Researcher: Which surface does this nanobody cover on its target, the 8-oxo-dGTP diphosphatase of an Acidobacteriota bacterium?

The target sequence is MTQAEIVVALIVNVEGRFLFQKRHALNPVMPNLWELPGGKKESDETSLEGVKREVLEELGISGLDWEPILPSLEPQQGEGRFLGLYRTRFEGTFITSLSWGWFTAAEALRLQLPDLTRELISDLLPGT

The starting nanobody is EVQLVESGGGLVQAGGSLRLSCVASGITVGKVMMAWYRQPPGNERDWVATIWRSMTYYADSVKGRFTVSRDNAKNTLYLQMNSLEPEDTATYYCWDFRTWIWGQGTLVTVSS

Computed backbone of the complex, before any changes:
Amino acid sequence: MTQAEIVVALIVNVEGRFLFQKRHALNPVMPNLWELPGGKKESDETSLEGVKREVLEELGISGLDWEPILPSLEPQQGEGRFLGLYRTRFEGTFITSLSWGWFTAAEALRLQLPDLTRELISDLLPGT
Amino acid sequence: EVQLVESGGGLVQAGGSLRLSCVASGITVGKVMMAWYRQPPGNERDWVATIWRSMTYYADSVKGRFTVSRDNAKNTLYLQMNSLEPEDTATYYCWDFRTWIWGQGTLVTVSS
């Protein structure tokens, strides 16, 4: 069984807060949950190309300098997570039809999050 | 405050092995996503390997030759590098996902 390959953007502002968006109430998948920008990688793109595309589609921004955190989608050990993860700093305006907010990791853990997102954010907190 | 101190670099002939260490303080290595990066001379910093929970991930150029691991009792991250090639010459950095802090790096030089 092939798992979907997901790309995720950690967009951080000058205050060290991360951008989250709330999924549309009518979304057939996990409606009303908060998540990091991202989505499914398409078969004809790299994970970096995918994260750039998703961020452009969801937020209308481009031209960012992306730092690869986890650019390989296939783990060699452990239960597989097909996840590309990239970080960028952003200051500016963006366009979205979704509710959004800038949260610290601690604040984000109080949101309603998908399990994978919660696991990722929990690893951003110091020493817990 | 968090500190990451890399060590174990040096000069080695092609085909040789080295084990790099990253001793951490201010974080618990087993509880965070951590990675190794390298910066070849005159080039950008490249991702090498990541360890997250029970999972390990590797760049294609190092798969089968490098192994990332950790020792929670010593709060230390390791990179075992085997079958070294001249293209592996770089300053190697450990990285901690939570703090986004780089260590000072440790230089690995692989001679042909």

Modeller: It covers hydrophobic strand residues, adjoining loops and a helix bearing leucines and acidic side chains. CDR2 reaches from target Leu70 across Arg81 to Glu119 and Asp123, while CDR3 lies over target Ile69 and Leu124. Numbering is sequential along each chain, without an antibody scheme. All structures and outcomes here are computed predictions, untested by experiment.

Researcher: What does Val32Thr/Arg53Ser do to the nanobody?

Modeller: It ranks lower than the starting design, with no reliable pose. Val32 in CDR1 only grazes the target, whereas Arg53 in CDR2 forms a salt bridge with target Asp123. Serine cannot supply that charge, a plausible cost.

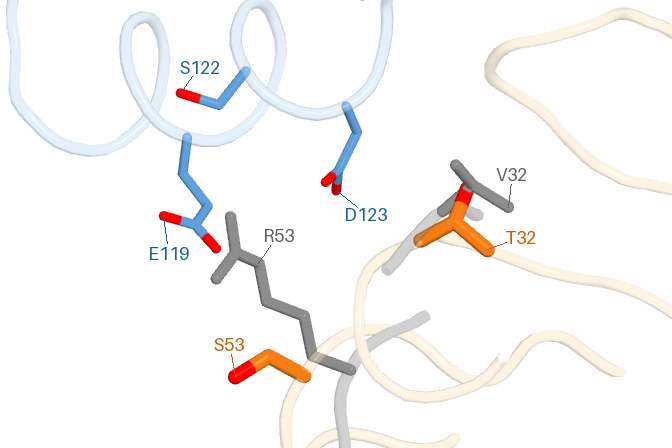
Arg53Ser and Val32Thr near target Glu119 and Asp123, with old side chains gray, new ones orange and target residues blue. These views use one predicted model apiece and draw its polar contacts as dashes; the description keeps to bonds found in a majority of the models.

Researcher: And Arg53Lys/Phe97Gln?

Modeller: This pair is expected to reduce affinity, and its placement is uncertain. Lysine keeps the charge, but polar glutamine may poorly suit the spot where CDR3's Phe97 meets target Ile69 and several leucines.

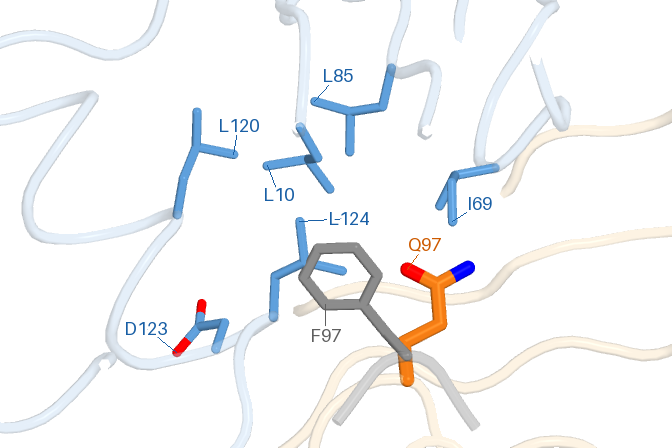
Phe97Gln among target Ile69, Leu85, Leu120 and Leu124.

Researcher: What about Val32Ala/Met33Pro in CDR1?

Modeller: It ranks lower and cannot be placed confidently. Both original residues merely brush the target, so contacts explain little, though proline might distort the backbone.

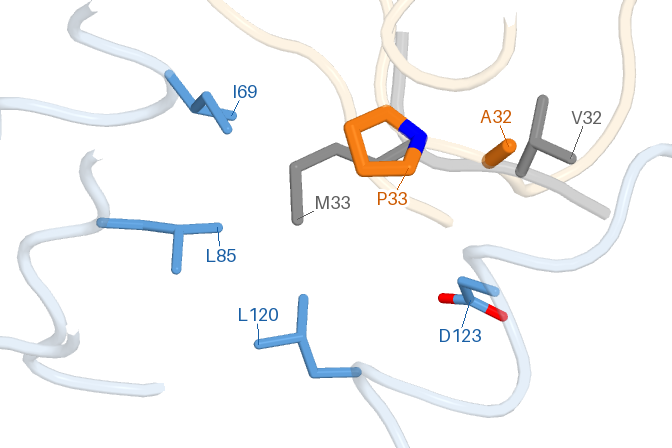
Met33Pro and Val32Ala near target Ile69, Leu120 and Asp123.

Researcher: How does Ser54Phe/Tyr57Asn in CDR2 fare?

Modeller: It is predicted to bind more weakly, without a dependable pose. Ser54 hardly engages, but Tyr57 rests on target Leu70, Glu74 and Pro75 and hydrogen-bonds to the Arg81 backbone. Asparagine is probably too short to do both.

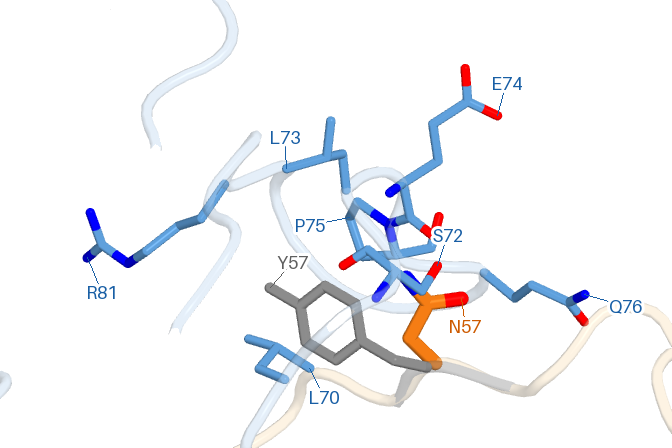
Tyr57Asn, overlaid on the earlier pose, near target Leu70, Pro75 and Arg81.

Researcher: And Met55Asp/Arg98Gln?

Modeller: It ranks higher and becomes the running best. Where Met55 in CDR2 simply packed, aspartate forms a salt bridge with target Arg81 and hydrogen-bonds to the backbone of Glu79, Gly80 and Arg81. In CDR3, Gln98 trades arginine's salt bridge with target Asp123 for a hydrogen bond to the Leu125 backbone. A carboxylate seems to suit that loop, but either replacement could be responsible.

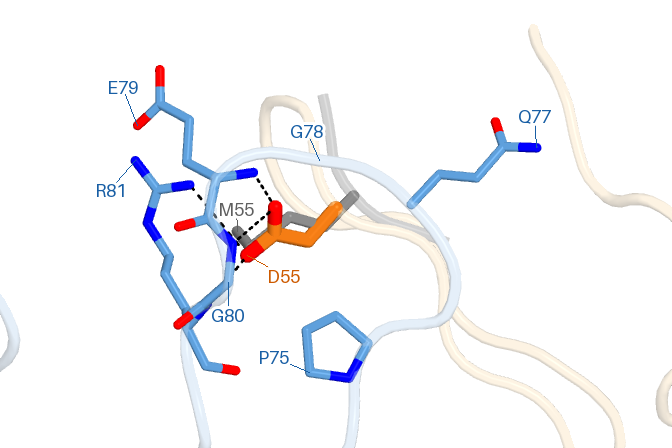
Met55Asp beside target Glu79, Gly80 and Arg81.

Researcher: On that background, what does Tyr57Val/Trp100Tyr do?

Modeller: It is predicted to be very harmful, leaving no trustworthy pose. Valine lacks Tyr57's ring and hydroxyl, and tyrosine offers less surface than CDR3's Trp100, which lay against target Leu10, Ile69 and Arg87. Both patches may suffer.

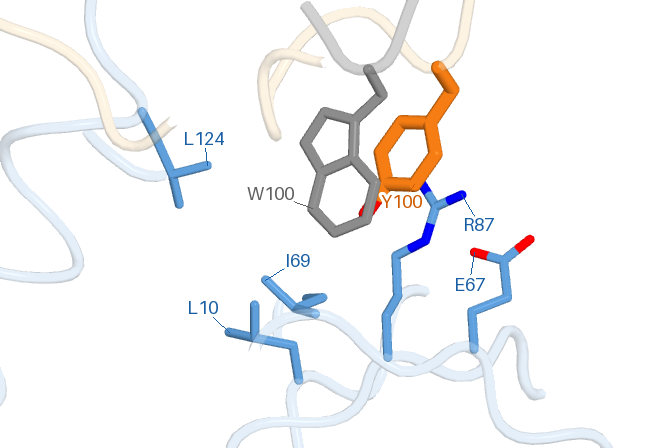
Trp100Tyr, overlaid on the earlier pose, near target Leu10, Ile69 and Arg87.

Researcher: What about Met33Leu/Tyr57Phe?

Modeller: This variant ranks lower. Phenylalanine preserves the ring packing but loses the hydrogen bond to target Arg81. Leu33 touches target Ile69 but lacks Met33's backbone bond to target Asp123, and binder Asp55 loses its bond to target Gly80. These polar losses may add up.

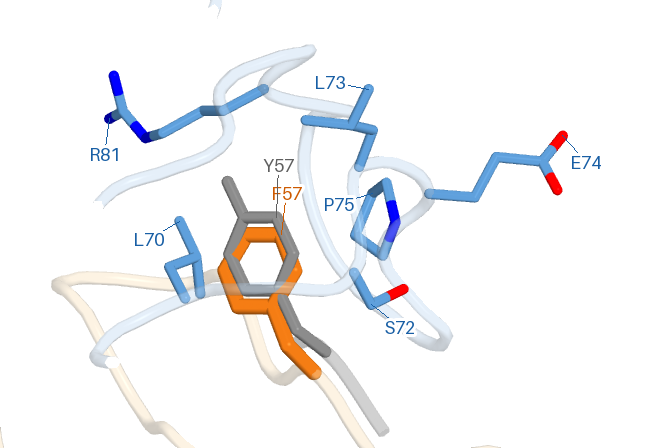
Tyr57Phe near target Leu70, Pro75 and Arg81.

Researcher: And Val32Asp/Thr56His/Phe97Pro/Gln98Lys?

Modeller: Together they are expected to enhance affinity, and all carry forward. Lys98 hydrogen-bonds to target Thr128 and the Ser122 backbone, near the helix end, where positive charge is generally welcome. His56 keeps threonine's backbone pairing with target Gln76 and Gln77 and adds a hydrogen bond to Gln77. Pro97 covers less than phenylalanine but retains target Ile69 and Leu124, while Asp32 stays peripheral. The credit cannot be divided.

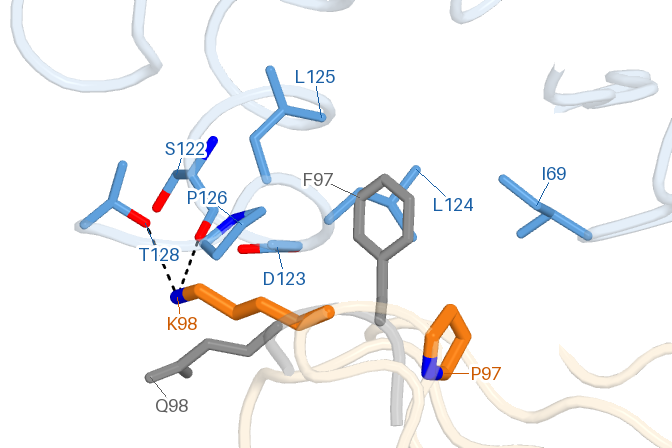
Gln98Lys and Phe97Pro near target Ile69, Ser122, Leu124 and Thr128.

Researcher: How does Tyr57Trp/Ala59Ile compare?

Modeller: Weaker binding is predicted. Tryptophan still reaches target Leu70 and Pro75, but gives up Leu73, Glu74 and the hydrogen bond to Arg81, suggesting a poorer fit. Binder position 59 makes no lasting contact either way.

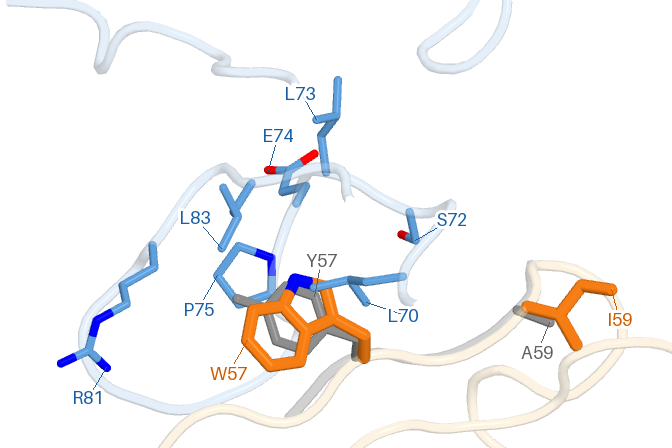
Tyr57Trp and Ala59Ile with target Leu70, Pro75 and Arg81.

Researcher: What about Asp55Met/Tyr58Phe/Lys98Arg/Trp100Leu?

Modeller: It ranks far lower. Met55 forfeits aspartate's salt bridge and hydrogen bonds, Arg98 keeps only target Leu124, and Leu100 keeps only target Arg87. Phe58 rests on target Gln76 as tyrosine did, so the damage probably comes from the other replacements.

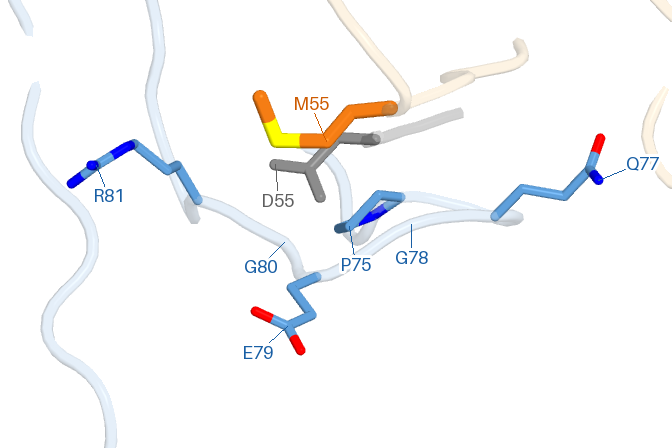
Asp55Met beside target Glu79, Gly80 and Arg81.

Researcher: And Ser54Gly/Tyr57Trp?

Modeller: This is expected to reduce affinity sharply. Binder residues 57 and 55 both lose their hydrogen bonds to the target's Arg81 backbone. Position 54 stays marginal, though glycine may loosen CDR2.

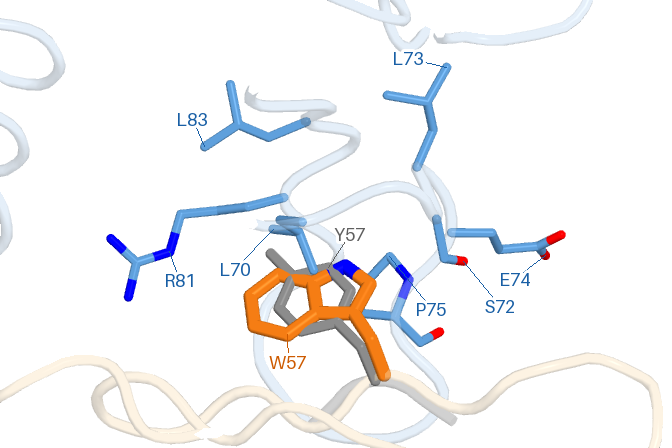
Tyr57Trp near target Leu70, Glu74 and Arg81.

Researcher: What does Asp32Arg/Asp55Tyr do?

Modeller: It is predicted to bind more tightly and becomes the running best. The contacts do not explain why: Tyr55 only leans on target Arg81, abandoning aspartate's polar network, and Arg32 just grazes target Asp123. Exchanging negative charge for positive near an acidic surface might help.

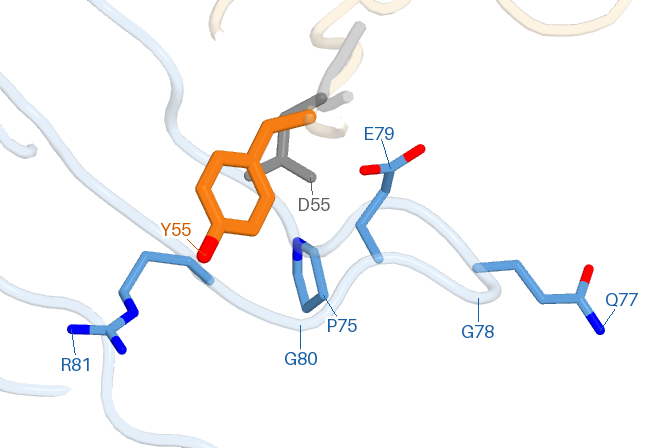
Asp55Tyr beside target Glu79 and Arg81.

Researcher: And Met33Trp/Thr50Ile?

Modeller: That pair ranks much lower, with no reliable placement. Met33 was touching target Leu85, and CDR2's Thr50 target Leu70. Larger side chains may not fit there, despite the hydrophobic partners.

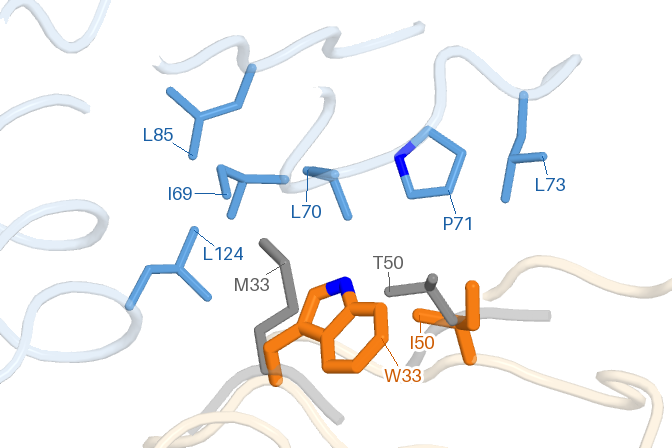
Met33Trp and Thr50Ile near target Leu70 and Leu85.

Researcher: How about Tyr55Met/Lys98Arg?

Modeller: Much weaker binding is predicted. Methionine touches more of the loop around target Arg81, but Arg98 loses lysine's hydrogen bonds to target Ser122 and Thr128. Lysine's compact charged tip may fit where arginine's broad one does not.

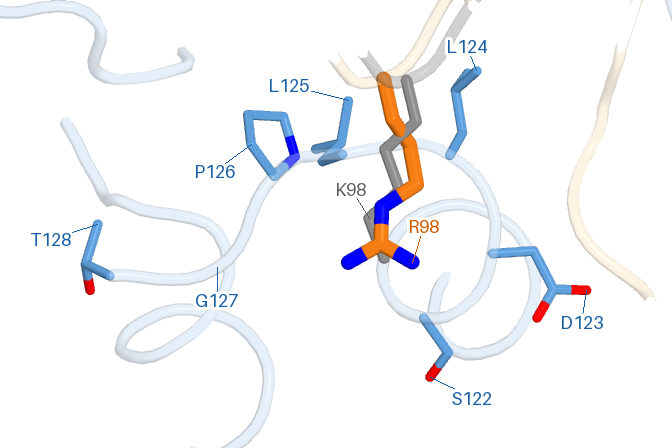
Lys98Arg near target Ser122, Leu124 and Thr128.

Researcher: And Tyr55Phe/Tyr58Asn?

Modeller: It is predicted to be harmless, ranking about level, so the running best stays. Phe55 keeps target Arg81 and adds nearby loop contacts, while Asn58 still meets target Gln76. Neither the hydroxyl at 55 nor the ring at 58 appears essential.

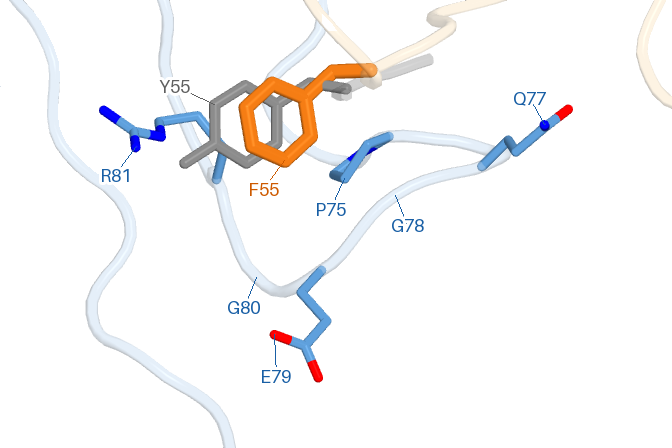
Tyr55Phe beside target Pro75, Glu79 and Arg81.

Researcher: What about Tyr55Ala/Tyr57Lys?

Modeller: A large drop in affinity is expected, and the pose is unresolved. The variant removes the rings that lay on target Arg81, Leu70 and Ser72. Alanine offers little surface, and charged lysine probably suits the leucine poorly.

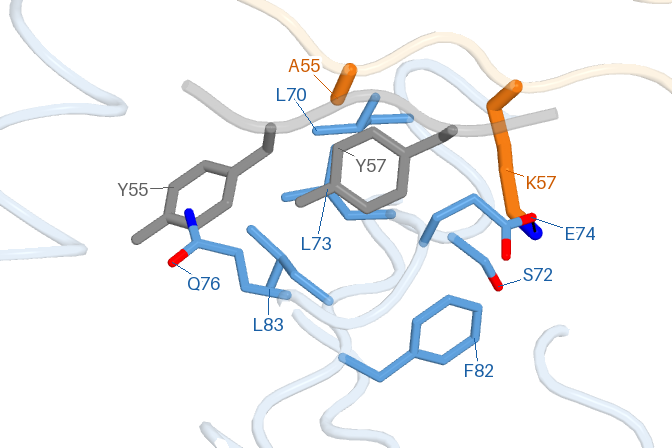
Tyr57Lys and Tyr55Ala near target Leu70, Ser72 and Glu74.

Researcher: And Lys31Arg/His56Asp/Tyr57Ser/Trp95Ile?

Modeller: It ranks far lower, again without a credible pose. Lys31 and His56 were scarcely in contact, whereas Tyr57 covered target Leu70 and CDR3's Trp95 covered target Ile69. Losing those aromatic surfaces is a likely cause.

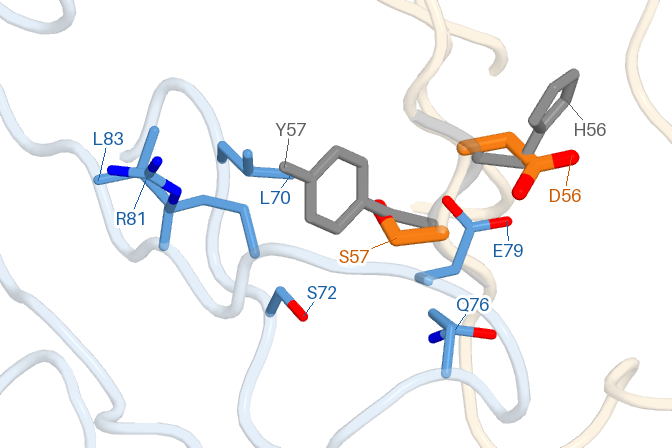
Tyr57Ser and His56Asp, overlaid on the earlier pose, near target Leu70, Ser72 and Gln76.

Researcher: How does Lys31Tyr/Ser54Thr/Tyr58Met/Trp100Tyr fare?

Modeller: The combination is predicted to be harmful. Tyr100 gains a hydrogen bond to target Arg87 but loses tryptophan's packing against Glu67 and Ile69, and binder Arg53 loses a salt bridge to target Glu119. Those losses may matter most, since positions 31, 54 and 58 engage as before.

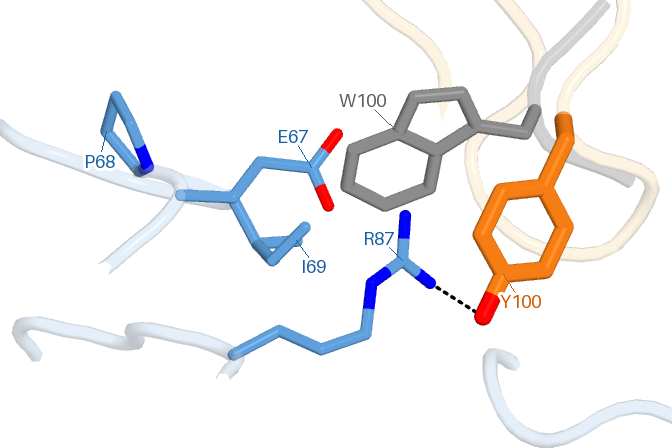
Trp100Tyr near target Glu67, Ile69 and Arg87.

Researcher: And His56Thr/Tyr57Phe?

Modeller: It ranks lower. Thr56 pairs with the backbone of target Gln76 and Gln77, and Phe57 keeps target Leu70 while exchanging Ser72 for Glu74 and Pro75. Binder Tyr55 loses its hold on target Arg81, but these mixed changes give no clear explanation.

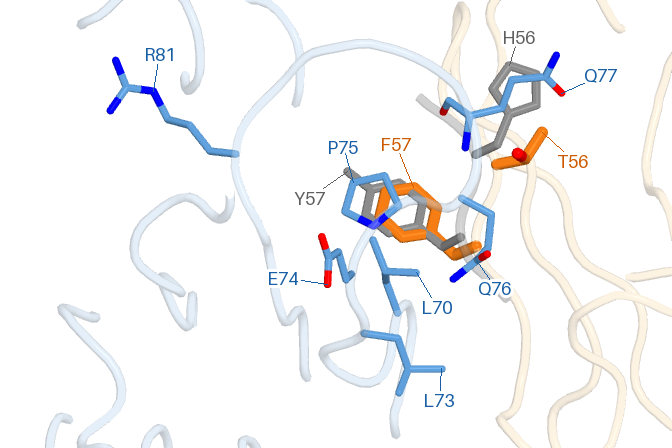
Tyr57Phe and His56Thr near target Leu70, Pro75, Gln76 and Gln77.

Researcher: Which design is best overall?

Modeller: The one carrying Val32Arg/Met55Tyr/Thr56His/Phe97Pro/Arg98Lys relative to the start. It ranks far higher than the starting nanobody, and its interface is predicted with confidence.

Its sequence is EVQLVESGGGLVQAGGSLRLSCVASGITVGKRMMAWYRQPPGNERDWVATIWRSYHYYADSVKGRFTVSRDNAKNTLYLQMNSLEPEDTATYYCWDPKTWIWGQGTLVTVSS

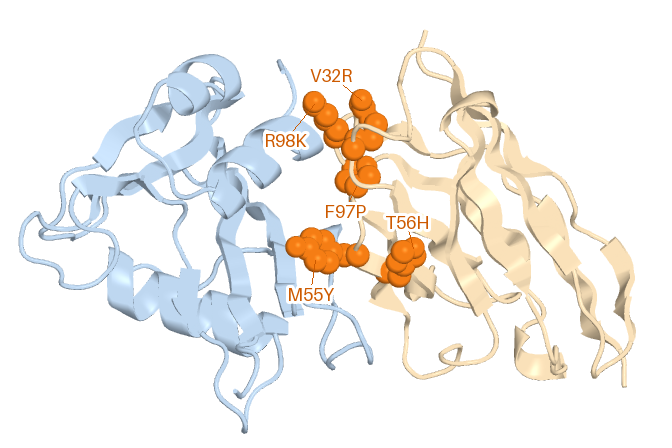
The final complex, with the target pale blue, the binder pale orange and side chains that differ from the start as orange spheres.

Researcher: What does this target want from a binder?

Modeller: The predictions favor aromatic packing bordered by positive charge, though replacements always came in groups, so individual preferences are inferred. In CDR2, they favor Tyr57 over target Leu70, since every variant replacing it ranks lower, and Arg53 paired with target Glu119 and Asp123. Binder Trp52 against the helix and framework Trp47 against target Pro71 also carry the interface, but neither is varied.

In CDR3, they favor Trp95 and Trp100 around target Ile69, accept proline at 97, and prefer Lys98 bonding to target Ser122 and Thr128. Binder position 55 accommodates an aromatic ring or aspartate beside target Arg81, and position 58 seems permissive. The predictions argue against shrinking Trp100, adding bulk at 33 and 50 together, or assuming that similar side chains are interchangeable, particularly phenylalanine for Tyr57 or arginine for Lys98.